Target, a leucine-rich repeat domain-containing protein from Sphingobacterium (possibly a single domain of it): MENSRLTTLPETFGKLKSLKEINARASSITDFPSSFGQLDGLLKLDFNYSKLKKFPVEICALKAVNNVILNGTNLGRLPDEIYTMRSGVIFTLYQCLNMDYDQLKEITAKRDGLVFYY

Starting nanobody: QVQLVESGGGLAKPGGSLRLSCVATGTLDYILLFGWYRQAPGKDRELVAEISDGRRTNYADSVKGRFTISRDDAKNAVYLQMSDLKSEDTAVYYCNIKDRIRLGDIYLIGGYWGQGTRVTVSS

This is the structural model for those sequences.
């Protein structure tokens, strides 16, 4: 049904403290509420082949995330907040045609604990 | 909100049996996985047993052949039948669930823990 396709998440989404995983493969979600970073138990994000064009800065505030799947998205340069992200995060960025790959190398050279597959 | 209430813990002698129960209540959509975990003093929490919605089970090596996990979806309950108890089974036992929640064209996995029930095995 057309009205079941989400383009945004509710403004209070970050209050859902029990969430461990989000499966939004092929979704049309392009914007994240500012509360998203409050998901303190969130371990896995799957936005594989979604319509994301900008890396959501709110992801950088997640305290427990281990795996961020963004293959086939139209992301460009990552925000400077990436340097504040917790250690132990694996990013999957295969087939991201607009990605700034030189930036990914720079991030890896300047800090430990972020792994980018591309 | 979701609440998990464990029961059935207590004191047992070596070779004895206990049956743990856990009932999930609240706003649940579809429980993918029930699990029993345990934590002995000074040790990390470890998986004991889990059972999927398809009834596939997984057991820690230390309990295989002695413990049996089962689920009752009509009651949103999980059980752990513990037989041939040993002193190393002494721990606080925790119930855990993974609940799948649909939101439009995406889905979310929620994780919930109980408060625990103590099992003590001593002569």
């Amino acid at each position: 049904m057309e009205n079941s396709r989400l383009t945004t998440l509710p403004e209070t989404f970050g209050k859902l403290k029990s969430l461990k995983e989000i499966n939004a493969r092929a979704s049309s979600i392009t914007d994240f509420p500012s509360s998203f970073g409050q998901l303190d138990g969130l371990l896995k994000l799957d936005f594989n082949y979604s319509k994301l064009k900008k890396f959501p800065v709110e992801i950088c505030a997640l305290k427990a995330v281990n795996n961020v799947i963004l293959n086939g998205t139209n992301l460009g340069r990552l925000p400077d907040e990436i340097y504040t992200m917790r250690s132990g995060v694996i990013f999957t960025l295969y087939q991201c045609l607009n990605m700034d790959y030189d930036q990914l190398k720079e991030i890896t050279a300047k800090r430990d604990g972020l792994v980018f597959y591309y | 909100q979701v609440q998990l209430v464990e029961s059935g813990g207590g004191l047992a002698k070596p070779g004895g049996s206990l049956r743990l129960s856990c009932v999930a209540t609240g706003t649940l959509d579809y429980i993918l996985l029930f699990g029993w975990y345990r934590q002995a003093p000074g040790k990390d929490r470890e998986l004991v047993a889990e059972i999927s919605d398809g009834r596939r089970t997984n057991y820690a090596d230390s309990v295989k052949g002695r413990f049996t996990i089962s689920r009752d979806d009509a009651k949103n309950a999980v059980y752990l039948q513990m037989s041939d108890l040993k002193s190393e089974d002494t721990a606080v036992y925790y119930c855990n669930i993974k609940d799948r929640i649909r939101l439009g064209d995406i889905y979310l996995i929620g994780g919930y823990w109980g408060q625990g029930t103590r099992v003590t095995v001593s002569s």

The site runs from N3 to I29 of the target and takes in loops, a helix residue (F13) and a strand (K20 to N23). The nanobody meets it with CDR3, whose backbone hydrogen-bonds along that strand. Residues are numbered sequentially along each chain, not by an antibody scheme, and mutations are always in the binder. All structures and binding outcomes here come from a prediction model, not from measurement.

## Round 1

What does D105S/Y107F do to the starting design? It is predicted to be deleterious. In CDR3, D105 forms a salt bridge with target R5 and hydrogen-bonds to the backbone of S4 and L6. Serine keeps none of this, and binder I106 loses touch with target L6. F107 retains the backbone bond to target N23, so the missing aspartate is the likelier cause.

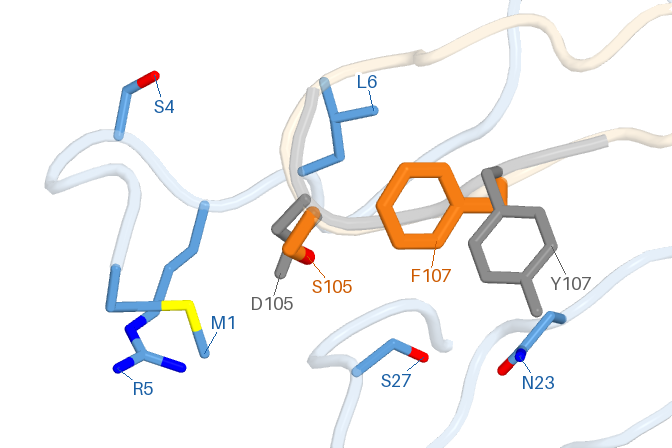
D105S/Y107F near target S4, R5, L6 and N23, with old side chains in gray, new ones in orange and target residues in blue. Only one of the repeated predictions is pictured each time, with dashes for its possible hydrogen bonds; the text follows the consensus of the predictions, so the two can differ.

## Round 2

How does G110L fare? Predicted affinity rises, and the mutation is carried forward. Glycine only grazes target S18, L19 and K20, whereas leucine rests against S18 and L19. The added nonpolar contact, perhaps with a less flexible backbone, seems to outweigh the loss of the hydrogen bond from binder Y112 to target S18.

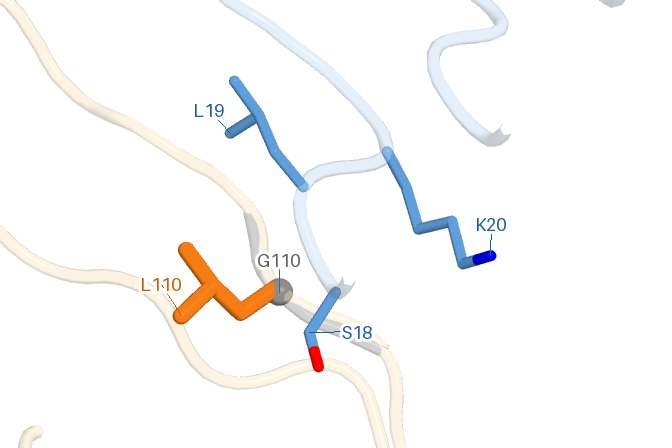
G110L beside target S18, L19 and K20.

## Round 3

Does I109L make a difference? It is predicted to be neutral and is not kept. Both isomers lie against target E21 and make backbone hydrogen bonds to K20 and E21, so the branching of this side chain appears unimportant. A salt bridge from binder K98 to target E21 disappears at no evident cost.

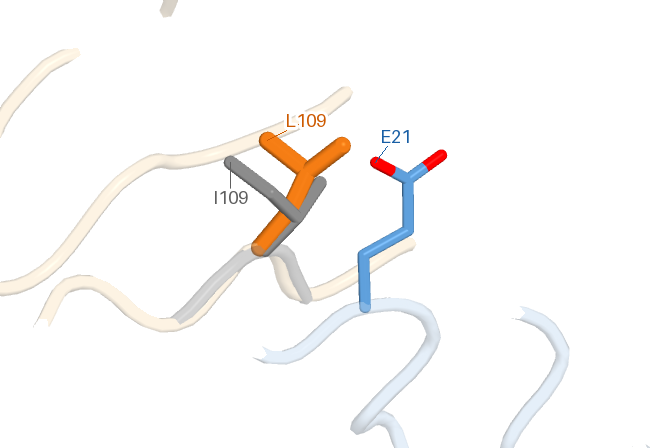
I109L next to target E21.

## Round 4

What about Y107V/L110Y? Predicted affinity holds steady, and the best design so far stays. Valine preserves the backbone bond to target N23, suggesting that position 107 works mainly through its main chain. Y110 reaches target L16 as well as S18 and L19, while binder L103 loses a contact with target F13.

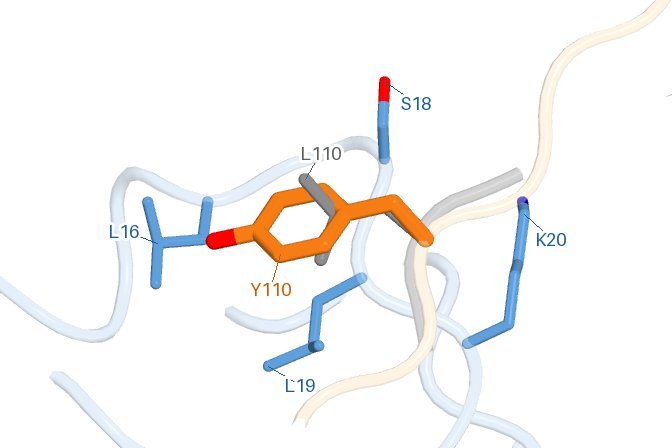
L110Y with target L16, S18, L19 and K20.

## Round 5

What happens with Y30R/I109K? The pair is predicted to destabilize the complex and is dropped. Position 30, in CDR1, makes no lasting contact with the target before or after. K109 keeps the backbone bonds and forms a salt bridge with target E21, but binder K98 loses its own. The lysine may merely replace an existing charge pair while giving up isoleucine's nonpolar bulk.

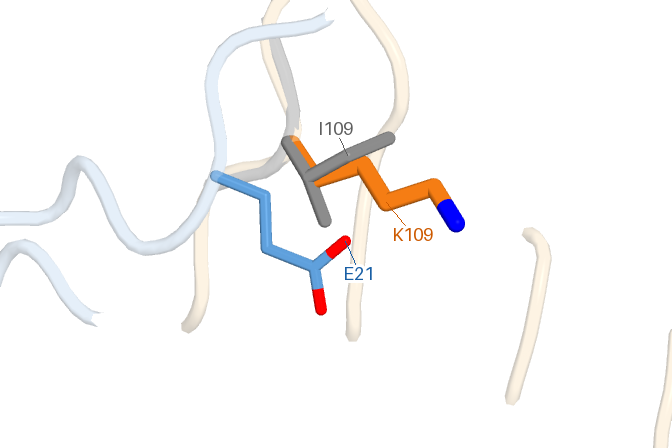
I109K next to target E21.

## Round 6

How does the complex respond to Y107I/L108N? Predicted affinity falls sharply, and the variant is discarded. The model cannot place it reliably, so its contacts are unknown. L108 normally sits against the hydrophobic target residues F13, L19 and I22, a poor setting for a polar amide. Since position 107 has already accepted valine, L108N is the main suspect.

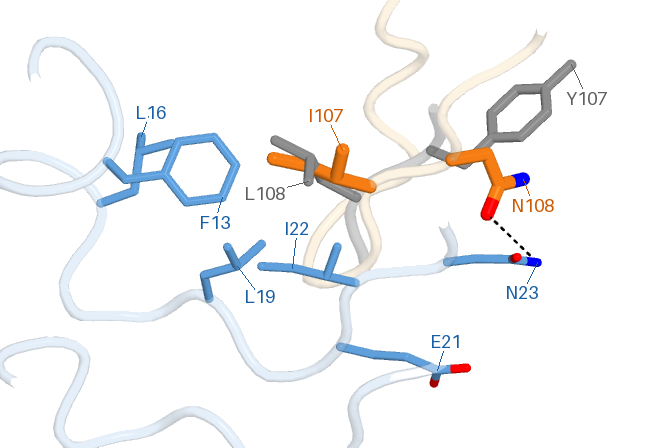
Y107I/L108N with target F13, L19, I22 and N23.

## Round 7

Where does L103Y/G111E lead? It is predicted to be beneficial, and both mutations join the best design so far. Y103 keeps leucine's contacts with target L6 and P10, though not F13. E111 retains glycine's backbone bond to target S18 and adds a side chain that lies against K20 and forms a salt bridge with it. The bridge from binder K98 to target E21 is lost. The new contact with K20 is a plausible source of the gain, but the two mutations are not separated.

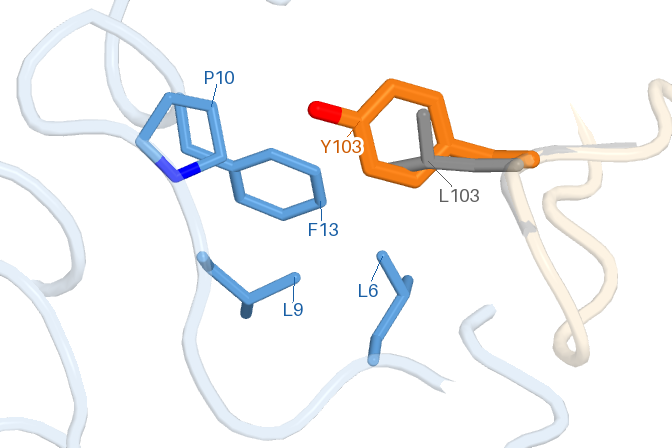
L103Y near target L6, L9, P10 and F13.

## Round 8

Does S52D, in CDR2, matter? Predicted affinity is essentially unchanged, so serine stays. Neither residue engages the target in a lasting way, and the added charge presumably has nothing there to attract or repel.

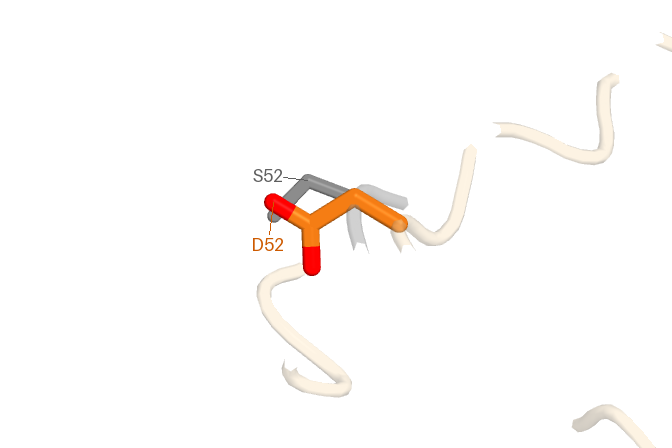
S52D, with no target residue close enough to be drawn.

## Round 9

What is the effect of I101V/I109F? It is predicted to stabilize the complex, and both mutations are kept. Position 101 stays clear of the target. F109 makes the same backbone bonds to target K20 and E21 as isoleucine and also lies against E21, while binder E111 loses its salt bridge with K20. The broad ring may cover the strand better, but the contacts do not explain the gain or show which mutation supplies it.

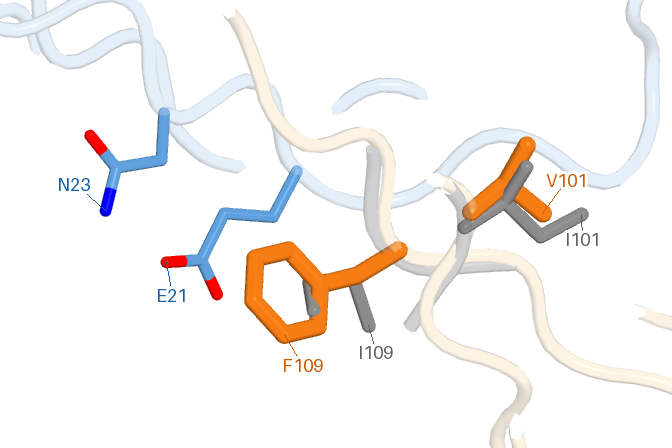
I101V/I109F with target E21 and N23.

## Round 10

What comes of D105S/I106Q? It is predicted to be strongly deleterious and is set aside. S105 again loses the aspartate's hold on target S4, R5 and L6. I106 nestles among target L6, A24 and I29, whereas glutamine touches S27 and hydrogen-bonds to the backbone of L6 and S28.

The binder also shifts: F109 replaces Y107 as the backbone partner of target N23, and L108 leaves target F13 and L19 while gaining A24. The new polar bonds apparently cannot make up for the lost hydrophobic fit.

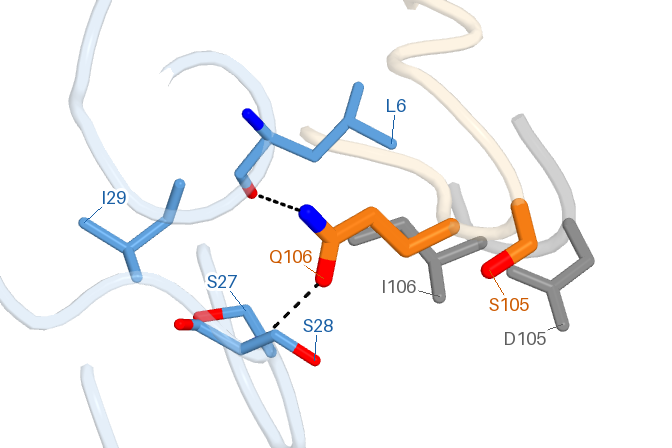
D105S/I106Q near target L6, S27, S28 and I29, with the old binder laid onto the new pose.

## Round 11

How does F109E/E111N turn out? Predicted affinity falls steeply, and neither mutation is kept. The backbone bonds survive, but E109 places a negative charge beside target E21, where repulsion is likely. N111 still touches target K20, though without a charge to complement it.

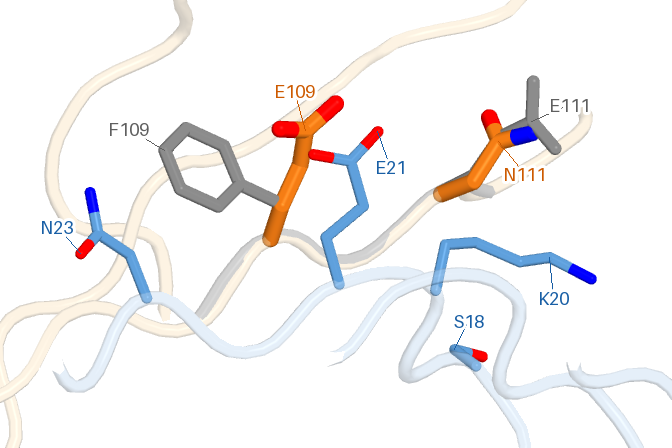
F109E/E111N with target S18, K20, E21 and N23.

## Round 12

And G104N/F109R? The pair is predicted to destabilize the complex greatly, so the best design so far stands. On contacts alone it looks attractive: N104 rests on target L6, which glycine only brushes, R109 forms a salt bridge with target E21, and binder Y103 reaches target F13. These gains do not account for the result. Arginine may be a poor substitute for the ring, particularly against the positive target K20, or the loop may need glycine's flexibility at 104.

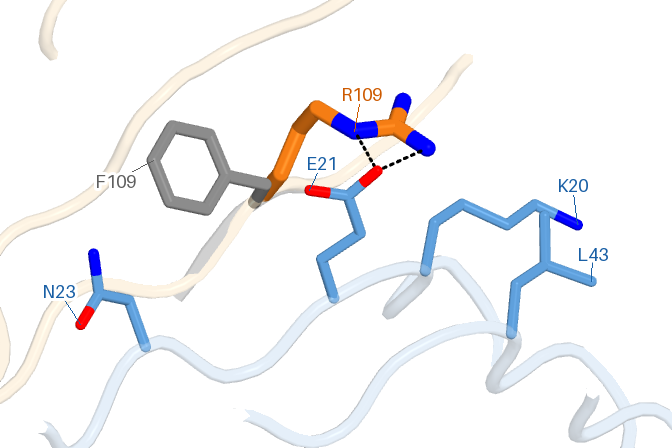
F109R with target K20, E21, N23 and L43.

## Round 13

What follows from L108G/Y112K? A large fall in predicted affinity rules it out. With no side chain at 108, the contacts with target F13 and I22 vanish and L19 is scarcely reached. Binder D105 also slips from target S4, R5 and L6 toward S27. K112 adds a hydrogen bond to target S18, but that probably counts for little beside an empty hydrophobic patch.

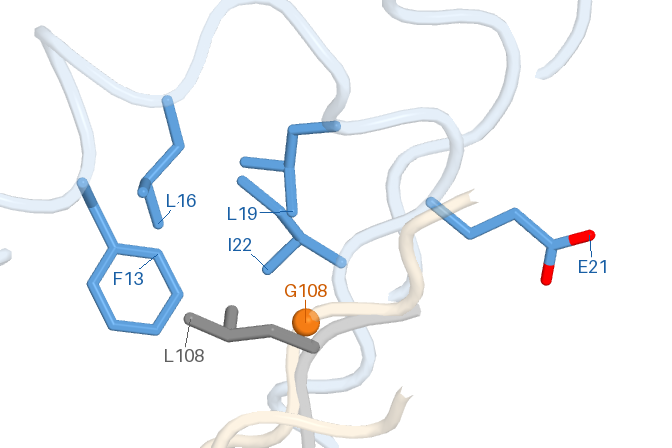
L108G with target F13, L16, L19, E21 and I22.

## Round 14

How does Y103F/E111G compare with the best design so far? It is predicted to be highly deleterious and is not adopted. F103 touches more of the target, adding T8, L9 and I29, but the binder has moved. The backbone of G111 now bonds to target K20 and E21 instead of S18, F109 pairs with target N23, and D105 loses contacts with target S4, R5 and L6. CDR3 seems to have slid along the strand, perhaps because the glutamate helps hold it in register.

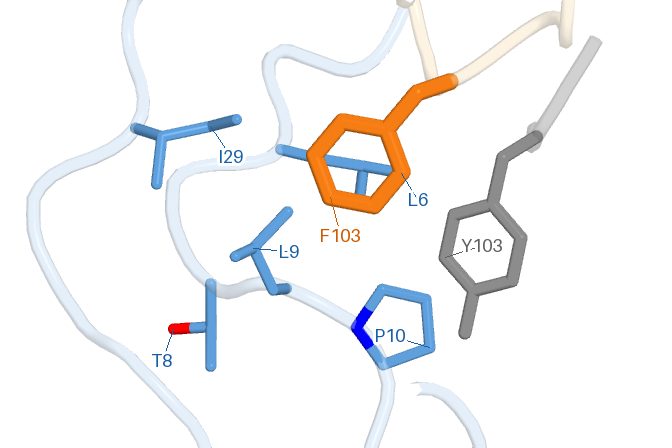
Y103F near target L6, T8, L9, P10 and I29, with the old binder laid onto the new pose.

## Round 15

What does Y103F/L110F change? It is predicted to be neutral, and the design stays as it is. F103 touches target L6 and P10 just as tyrosine does, so the hydroxyl looks dispensable, which points to E111G as the likelier problem in round 14. F110, like tyrosine in round 4, extends to target L16 with no net benefit.

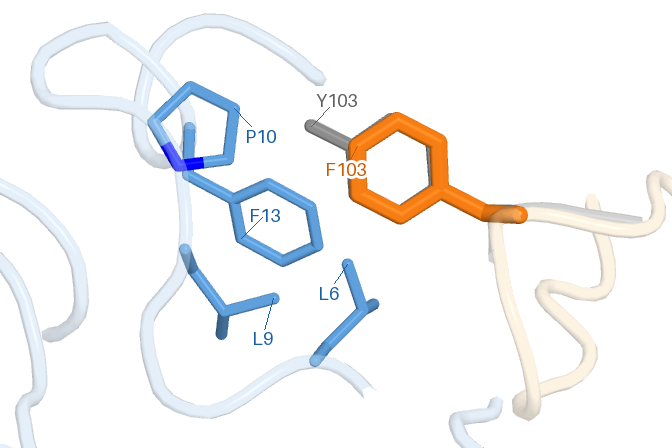
Y103F near target L6, L9, P10 and F13.

## Round 16

What is the result of L110D/E111R? Predicted affinity falls, and the pair is left behind. D110 still touches target S18 but loses the nonpolar L19. R111 keeps the backbone bond to S18, yet sets a positive side chain against target K20. Either change could be responsible.

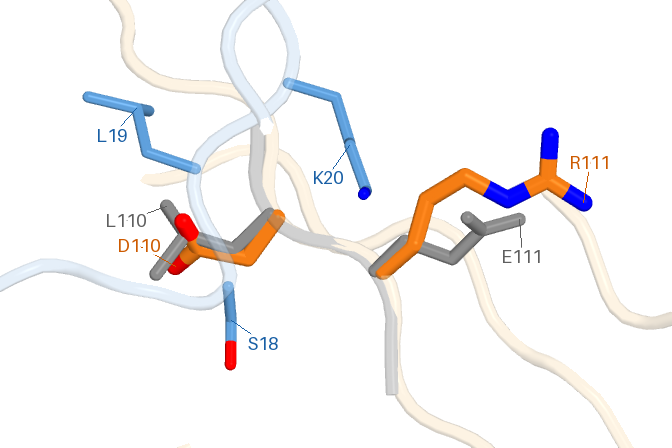
L110D/E111R beside target S18, L19 and K20.

## Round 17

How does the design take R102N/L108H? The pair is predicted to destabilize the complex severely and is rejected. No dependable binding arrangement emerges, so only the old contacts can guide interpretation. R102 hydrogen-bonds to target N3, which the shorter asparagine may not reach. Histidine is more polar and rigid than leucine and probably suits target F13, L19 and I22 poorly, in line with the other replacements at 108.

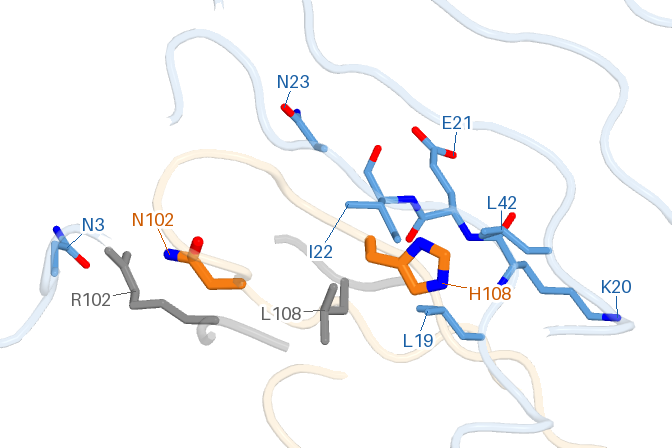
R102N/L108H near target N3, L19 and I22, with the variant laid onto the earlier design's pose.

## Round 18

What does F109R/E111R bring? It is predicted to be strongly deleterious and is not carried forward. The backbone bonds persist and R109 again forms a salt bridge with target E21. However, the aromatic ring is gone and R111 lies against the like-charged target K20, which together may cost more than the bridge returns.

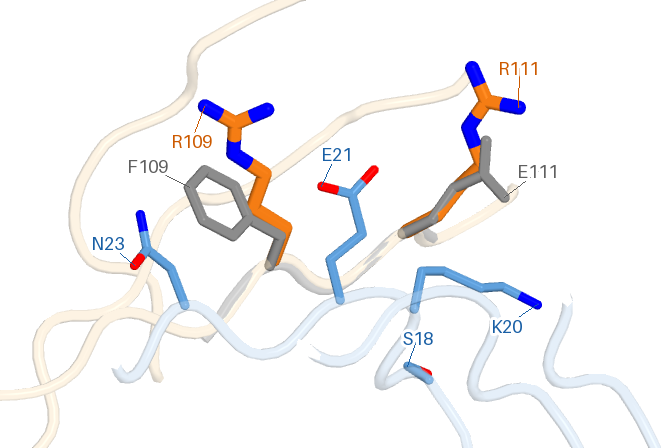
F109R/E111R with target S18, K20, E21 and N23.

## The resulting design

The best design overall comes from round 9 and carries I101V/L103Y/I109F/G110L/E111 in place of the original residues, the glutamate arising from G111E. It is predicted to bind far better than the starting nanobody, with a confidently modelled interface.

Its sequence is: QVQLVESGGGLAKPGGSLRLSCVATGTLDYILLFGWYRQAPGKDRELVAEISDGRRTNYADSVKGRFTISRDDAKNAVYLQMSDLKSEDTAVYYCNIKDRVRYGDIYLFLEYWGQGTRVTVSS

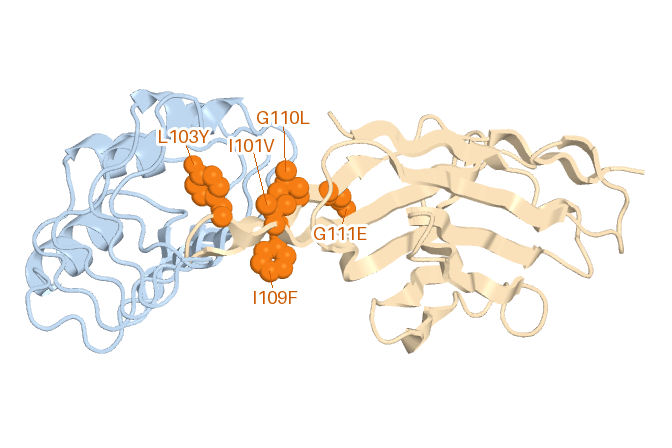
The whole final complex, with the target pale blue, the binder pale orange and side chains that differ from the start as orange spheres.

## What this target wants

The predictions favor a CDR3 that runs along the target's strand in a fixed register, with the backbone of binder 107 bonded to target N23, 109 to K20 and E21, and 111 to S18. Hydrophobic side chains appear to anchor it: L108 against target F13, L19 and I22, and I106 against L6, A24 and I29. Position 110 favors leucine over glycine, the one gain traced to a single mutation, and aromatic residues seem to serve about as well there.

At one end of this stretch, the predictions favor D105 holding target S4 to L6 and an aromatic ring at 103 against L6 and P10, with R102 reaching N3. At the other, they favor an uncharged, hydrophobic residue at 109, phenylalanine in the best design, and glutamate at 111 beside target K20. The side chains at 52 and 107 look more forgiving.

The changes to avoid, though all were tested in pairs, are polar residues or glycine at 108, glutamine at 106, serine at 105, aspartate at 110, replacement of E111, and either charge at 109. Even when position 109 forms a salt bridge with target E21, predicted affinity falls.